The target is a globin from a Gammaproteobacteria bacterium.

Target sequence: MDILFEKFDSQYQIQQLAEEFYDVMDRDSKAKKLRSLHPENLFFTKKILYRFLVHWSGGPEIFSAEYTNSTWLELRHRKVELSEQHQHQWLYCMETAMKNLEFKSELREELLARFSSLINAMFAQRSKLDMSPKE

Starting minibinder: PLSQAAAEILAIYTLGQLVEKRADRYLARGDFEGLRADLVESAGKEAEELEEALRGAPPEDAERFLRAFRELSRELIEEYIEAERRKRQ

Modelled complex:
């Protein structure tokens, strides 16, 4: 019943999460496969994730399917096959970022469950597209 | 659609592409002011092309969309330049 956005300390905490997520991906060898699918400069990628997270959590900014698509557009331009390992590294980066930012454990656990559902759905859509004839 | 979110996404995407194509030669010689000027000019050209593409849309929607695009583009250029300067200090 509660709006997820209101469980964050502030919109700034969401911004910090988006930034730390990619900083973890950039520096941690456990995310190397996922990192290789992203451009060298993560500045604009961080902006997209931040705006997506605000809207996805029920915040004041308008969310559109294009924020989700924009996050994955770079991967499509590289024509790289997405795998379960990419999903696991994505969740690893998110969990590590929340721990580094000292999120309360109840919020962290809820967010991980919701992120897991989100990323599974996104990769399932990609898998259906991959099984189609060429687009 | 011509929503504010769509304009903001387009600005972020546009600036990301402009930086990818144009930033390295300025950054290699530490020319942040040249990079700023180049990005401002290039984003301005993109806004002009966007304005032409929007001729068929309702004027109020097109104006709001263009304003959001221009405002965020300007902010992104400054934020990007400052981030790159901090990396080099």
């Amino acid at each position: 019943m509660d709006i997820l956005f209101e469980k964050f300390d502030s919109q700034y905490q969401i911004q910090q999460l988006a930034e730390e997520f990619y900083d973890v991906m950039d520096r941690d060898s456990k995310a190397k496969k996922l990192r290789s699918l992203h451009p060298e400069n993560l500045f604009f990628t961080k902006k997209i994730l931040y705006r997506f997270l605000v809207h996805w959590s029920g915040g004041p900014e308008i969310f559109s399917a294009e924020y989700t698509n924009s996050t994955w557009l770079e991967l499509r331009h590289r024509k790289v096959e997405l795998s379960e390992q990419h999903q696991h590294q994505w969740l690893y980066c998110m969990e590590t970022a929340m721990k580094n930012l000292e999120f309360k454990s109840e919020l962290r656990e809820e967010l991980l469950a919701r992120f897991s559902s989100l990323i599974n759905a996104m990769f399932a859509q990609r898998s259906k597209l991959d099984m189609s004839p060429k687009e | 659609p011509l929503s504010q979110a769509a304009a903001e996404i387009l600005a972020i995407y546009t600036l990301g592409q402009l930086v990818e194509k144009r930033a390295d030669r300025y950054l290699a010689r530490g020319d942040f002011e040249g990079l700023r000027a180049d990005l401002v000019e290039s984003a301005g050209k993109e806004a002009e092309e966007l304005e032409e593409a929007l001729r068929g849309a309702p004027p109020e929607d097109a104006e709001r969309f263009l304003r959001a695009f221009r405002e965020l583009s300007r902010e992104l250029i400054e934020e990007y330049i400052e981030a790159e300067r901090r990396k080099r200090q």

All structures and binding outcomes described here came from computer predictions, and none was measured.

## Round 1: E79R

Glu79, on the binder's third helix, packed against the target's Phe43 and formed a salt bridge with Lys47. With arginine there, computed binding fell sharply, and the starting design remained the parent sequence. No reliable pose emerged, probably because a positive charge now faced the lysine in place of its acidic partner.

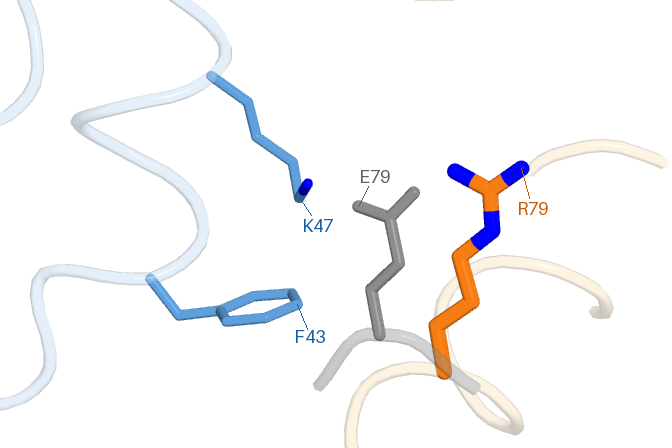
E79R beside target Phe43 and Lys47, with the old side chain gray, the new one orange and target residues blue. In every panel, a dashed line is a polar contact in that particular model; the text goes by what most predictions agree on, which may be fewer bonds.

## Round 2: I12V

Ile12, on the binder's first helix, lay against target Phe44, Lys47 and Ile48. The valine variant ranked lower and could not be placed with confidence. Valine is only a methylene smaller, which suggests that this largely hydrophobic patch needs isoleucine's full reach.

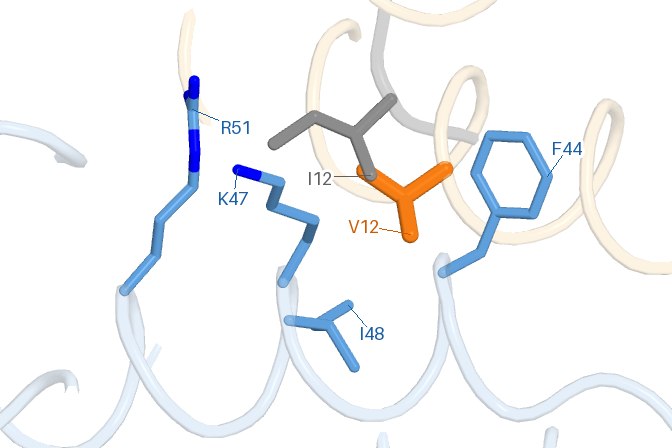
I12V with target Phe44, Lys47, Ile48 and Arg51.

## Round 3: P1R

The binder's N-terminal Pro1 only grazed target Glu66. Replacing it with arginine left computed binding essentially unchanged, and the parent sequence stayed. Arg1 made no salt bridge with that glutamate, perhaps because a chain end is too mobile, although binder Glu8 gained a hydrogen bond to target Tyr67.

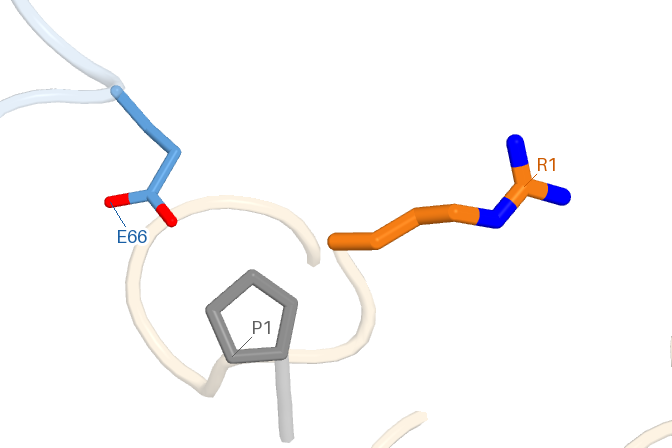
P1R near target Glu66.

## Round 4: I9L/Y13M

On the first helix, Ile9 packed against target Tyr67, while Tyr13 had no consistent partner. The double replacement ranked higher and became the parent sequence. The binder shifted, with Leu9 brushing target Ile48, Glu66 and Tyr67, and Met13 brushing Ile48. Such light contacts do not explain the gain, and neither replacement can be credited alone.

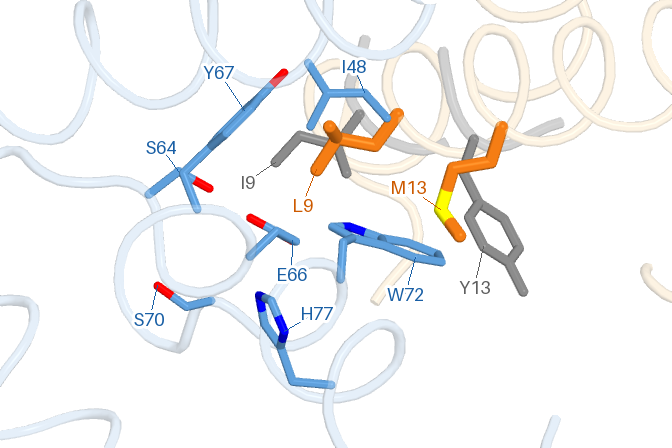
I9L/Y13M among target Ile48, Ser64, Glu66, Tyr67, Ser70, Trp72 and His77.

## Round 5: T14V

Thr14, on the binder's first helix, made no lasting contact with the target. Computed binding went down with valine, which was not kept. Val14 found no partner either, though the pose moved and binder Leu9 settled against target Ile48. The contacts leave the loss unexplained.

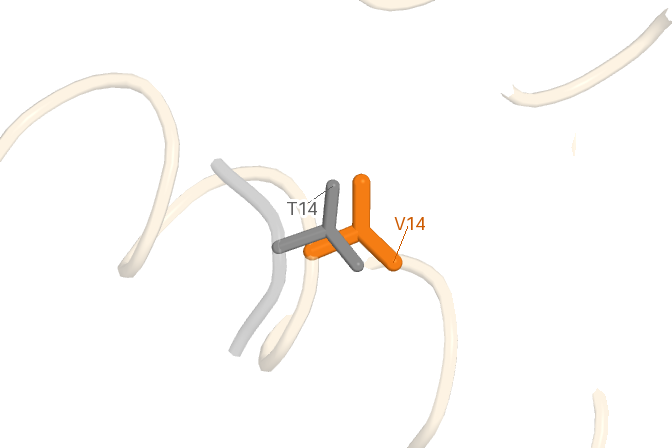
T14V, with no target residue near enough to draw.

## Round 6: E79I

Here isoleucine replaced binder Glu79, which lay on target Phe43 and paired with Lys47. The variant ranked far below the parent sequence and had no dependable pose. Since a neutral side chain fared badly as well as a positive one, losing the salt bridge is the likely common cause.

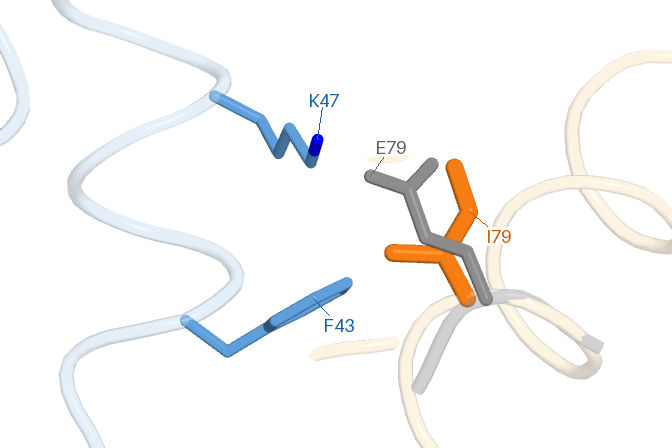
E79I, laid onto the earlier design's pose, with target Phe43 and Lys47.

## Round 7: T14V/L15V

The replacement at noncontacting Thr14 returned alongside one at binder Leu15, which packed on target Phe44. The pair ranked lower. In a shifted pose, Val15 still reached Phe44 and Val14 stayed clear of the target. T14V had already lowered computed binding by itself, so it may account for this loss.

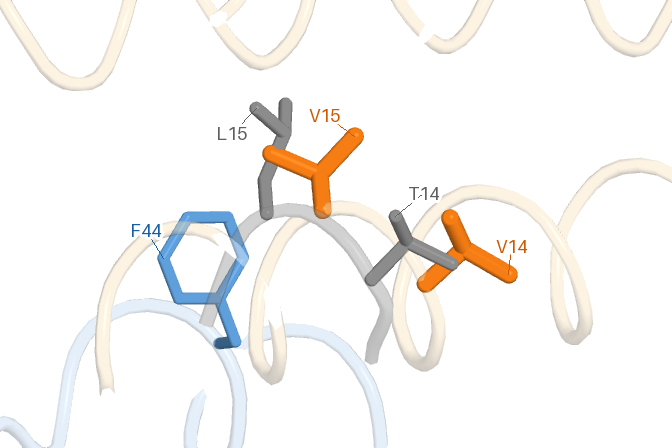
T14V/L15V with target Phe44.

## Round 8: L15V

This time only binder Leu15, the neighbor of target Phe44, was shortened. Computed binding held about level, and the parent sequence was retained. As the binder moved, Val15 lost steady contact, while Glu79 gained packing on target Phe63 and a hydrogen bond to the Ser64 backbone. These changes may have offset one another.

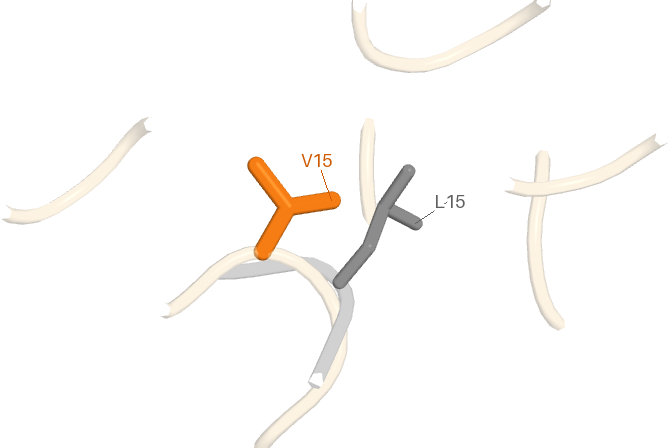
L15V, with the old binder laid onto the new pose and no target residue close enough to draw.

## Round 9: S3D/A83Q

Ser3, in the binder's N-terminal loop, skimmed target Glu66, and Ala83, on the third helix, rested against Phe43. Together these replacements sent computed binding steeply down. The binder adopted a different pose, with Asp3 just reaching target Ser64 and Gln83 still on Phe43. Repulsion from Glu66 or crowding at Phe43 could be responsible.

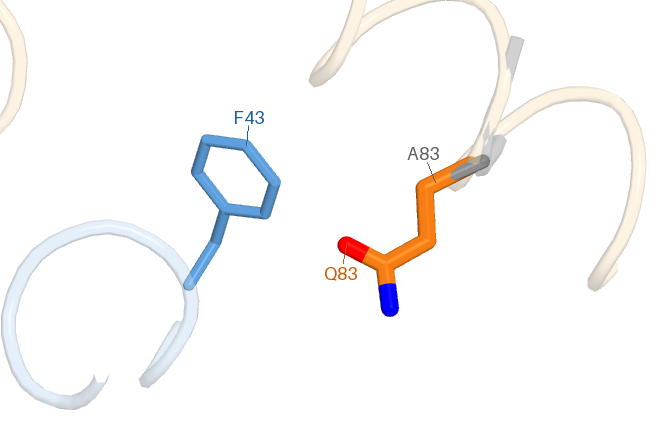
A83Q against target Phe43.

## Round 10: P1N/A5V

Binder Pro1 lay at the edge of target Glu66, and Ala5 packed on Tyr67. This variant ranked below the parent sequence. Asn1 had no stable contact, while Val5 touched target His55 as well as Tyr67 in a shifted pose. The extra packing evidently did not ensure a better fit, though either replacement could have caused the drop.

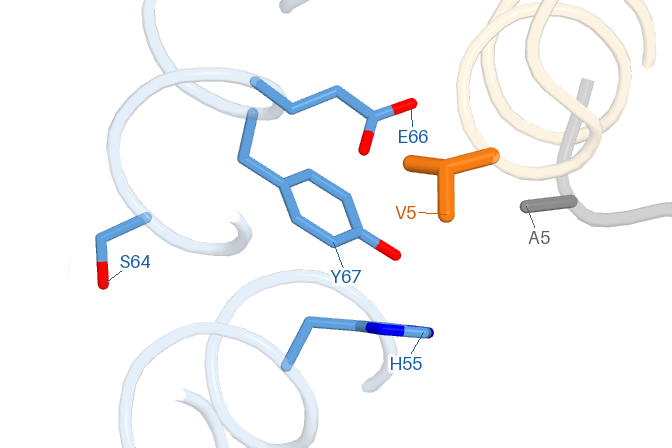
A5V with target His55, Ser64, Glu66 and Tyr67.

## Round 11: A6K/E49R

Binder Ala6 made glancing contact with target Glu66, and Glu49, on the second helix, had no regular partner. Computed binding went up, making this the new parent sequence. The pose shifted and binder Leu9 packed on target Ile48, but Lys6 only brushed Glu66 and Arg49 stayed out of contact. Longer-range attraction to acidic target residues may have helped, through either replacement or both.

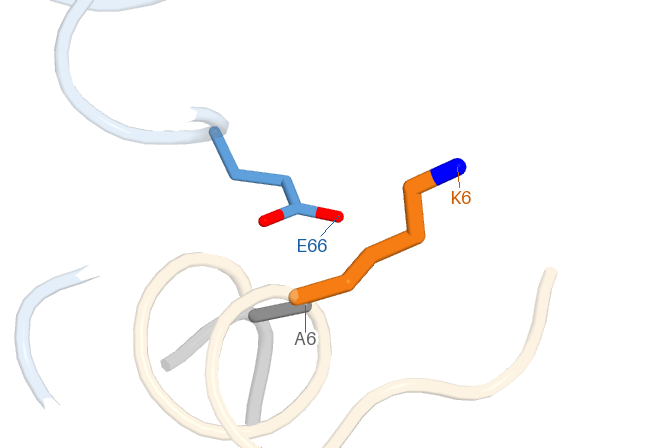
A6K near target Glu66.

## Round 12: M13N/L15Y

Binder Met13 lightly touched target Ile48, and Leu15 sat against Phe44. The combination ranked much lower. Asn13 and Tyr15 kept those same neighbors, but the binder moved. A polar amide beside Ile48 or a bulky ring beside Phe44 might each fit poorly.

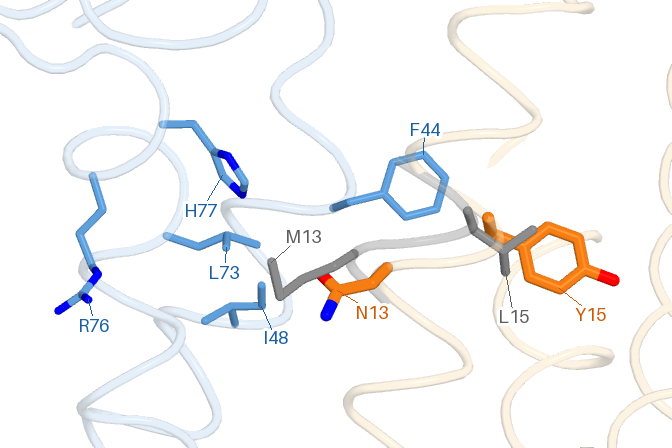
M13N/L15Y with target Phe44, Ile48, Leu73, Arg76 and His77.

## Round 13: Q17S/E84R

Binder Gln17 had no steady partner, and Glu84, originally hydrogen-bonded to target Asn41, now scarcely reached it. These replacements lowered computed binding. Neither new side chain held a contact, though binder Leu9 gained packing on target Glu66. Losing so faint a contact with Asn41 hardly explains the result.

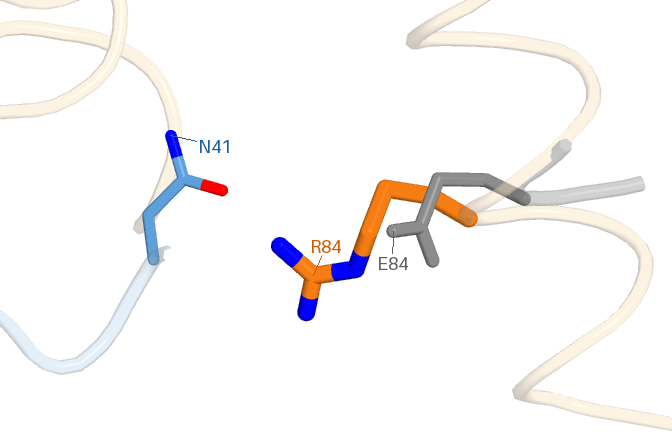
E84R near target Asn41.

## Round 14: E8L/L9I

Binder Glu8 formed a salt bridge with target Arg51, while Leu9 packed on Ile48, Tyr67 and Ser70. The variant dropped far down the ranking. Leu8 merely leaned on Arg51, Ile9 lay against Phe63 and Tyr67, and binder Glu20 picked up target Pro39. The lost charge pair is the likelier cause, since isoleucine had served at position 9 in the starting design.

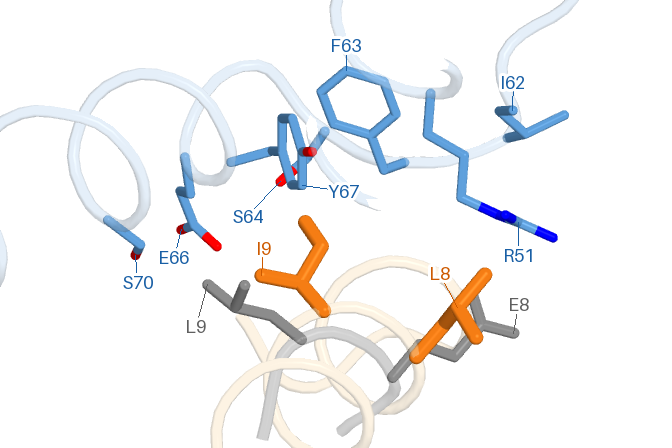
E8L/L9I with target Arg51, Ile62, Phe63, Ser64, Glu66, Tyr67 and Ser70.

## Round 15: E8Q/L15Q

Glutamine replaced both binder Glu8, the partner of target Arg51, and Leu15, the partner of Phe44. A large fall in computed binding followed. The binder docked differently, and neither glutamine kept a contact. The neutral amide probably could substitute for neither the charge nor the hydrophobic surface, though their shares of the loss are unknown.

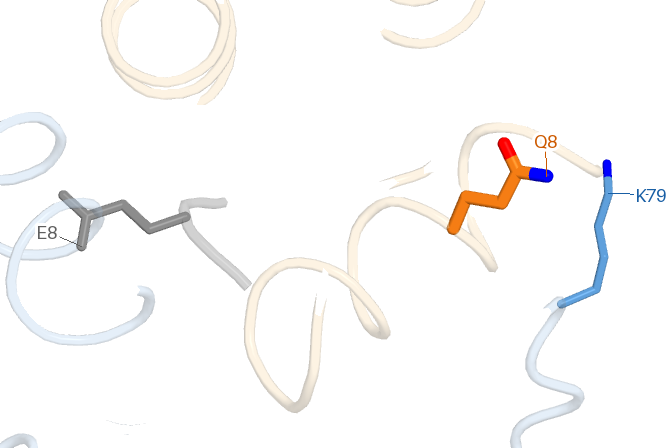
E8Q near target Lys79, with the old binder laid onto the new pose.

## Round 16: L15F/E71R

Binder Leu15 packed on target Phe44, whereas Glu71, on the third helix, had no consistent contact. The pair ranked lower. Phe15 stayed on Phe44 and Arg71 found no partner. In the shifted pose, binder Lys6 gained target Tyr67, but Leu9 lost it and Ile12 lost Lys47. The larger ring may have displaced the first helix.

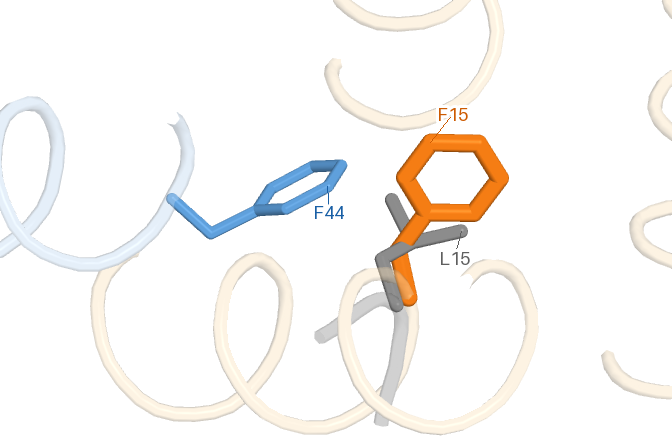
L15F against target Phe44.

## Round 17: A5T/L9A

By now binder Ala5 only skirted target Ile62, Ser64, Glu66 and Tyr67, while Leu9 lay on Ile48, Tyr67 and Ser70. Computed binding hardly moved, so the parent sequence stood. Ala9 just grazed Ile48, but Thr5 packed on Ile62 and Phe63, and binder Met13 reached Tyr67. Neighboring side chains apparently made up for the missing leucine.

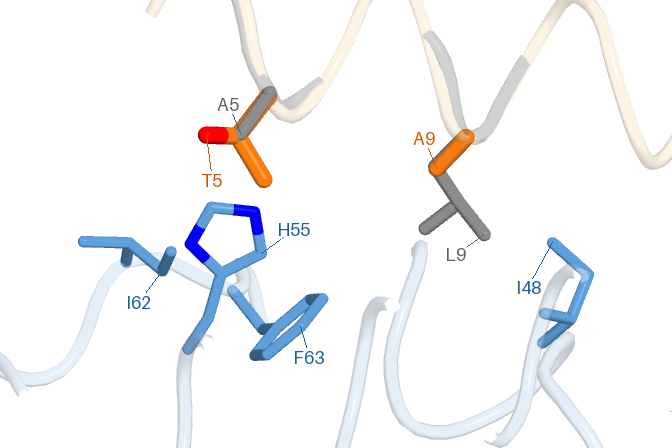
A5T/L9A with target Ile48, His55, Ile62 and Phe63, the old binder laid onto the new pose.

## Round 18: L15Y/G16N

Binder Leu15 rested on target Phe44, which Gly16 also touched lightly. Enlarging both left the design ranked far lower, without a trustworthy pose. Crowding around Phe44 is a plausible reason, consistent with the other variants carrying a ring at position 15.

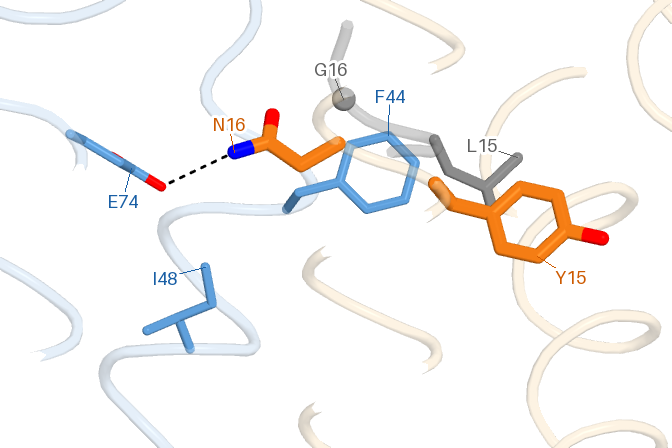
L15Y/G16N with target Phe44, Ile48 and Glu74.

## Round 19: L15V

Valine again replaced binder Leu15 against target Phe44, now in a parent sequence carrying A6K/E49R. Computed binding rose sharply, and the replacement was kept. Val15 stayed on Phe44 as the pose shifted. Binder Ala5 packed on target Ile62 and Phe63, and Lys6 formed a salt bridge with Glu66, while Leu9 left Ile48. The smaller side chain may have let the helix settle where Lys6 could pair, an option missing in round 8.

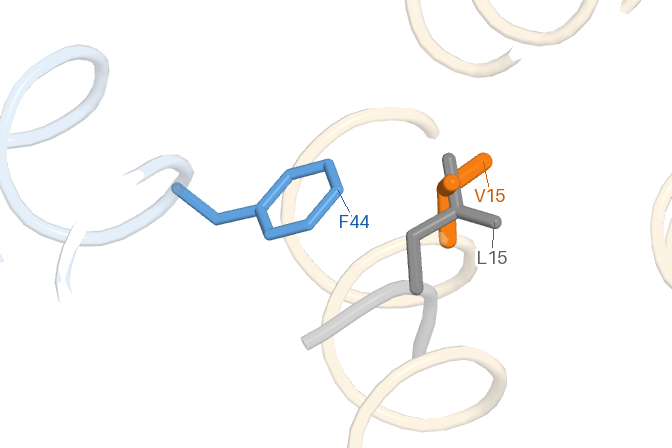
L15V against target Phe44.

## What the predictions favor

The best design carried A6K/I9L/Y13M/L15V/E49R and ranked far above the start, with a confidently predicted interface.

Final sequence: PLSQAKAELLAIMTVGQLVEKRADRYLARGDFEGLRADLVESAGKEAERLEEALRGAPPEDAERFLRAFRELSRELIEEYIEAERRKRQ

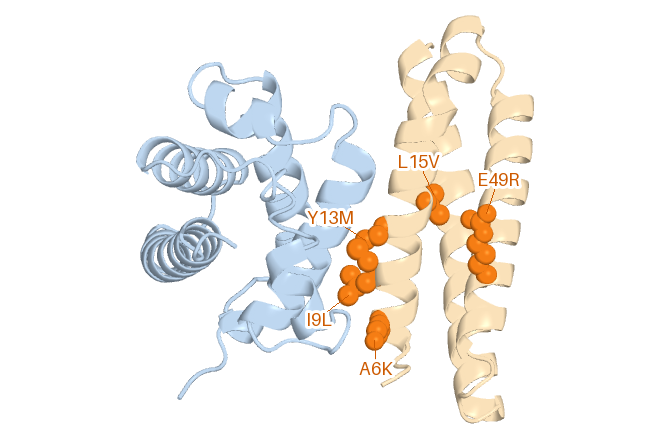
The final complex, with the target pale blue, the binder pale orange and side chains that differ from the start as orange spheres.

The predictions favor hydrophobic cover for target Phe43 and Phe44. Binder Ile12, Val15, Val19, Leu76 and Tyr80 gathered around Phe44, while Glu79, Tyr80 and Ala83 lay on Phe43. Position 12 did better with isoleucine than valine, whereas position 15 did best with valine, though only once A6K/E49R was present. Binder Ala5, Leu9 and Met13 covered the target's stretch from Ile62 to Tyr67, where the packing seemed more adaptable.

Around this core, the models favor complementary charges: binder Glu79 with target Lys47, Glu8 with Arg51, Lys6 with Glu66 and Glu20 with Arg76. The evidence is strongest for Glu79, the only one of these replaced on its own.

The changes to avoid are removing the acid at binder position 79, shortening Ile12 and putting valine at 14. Neutralizing Glu8, placing aromatic or polar side chains at 15, and enlarging Gly16 or Ala83 also accompanied lower computed binding, though always alongside another replacement.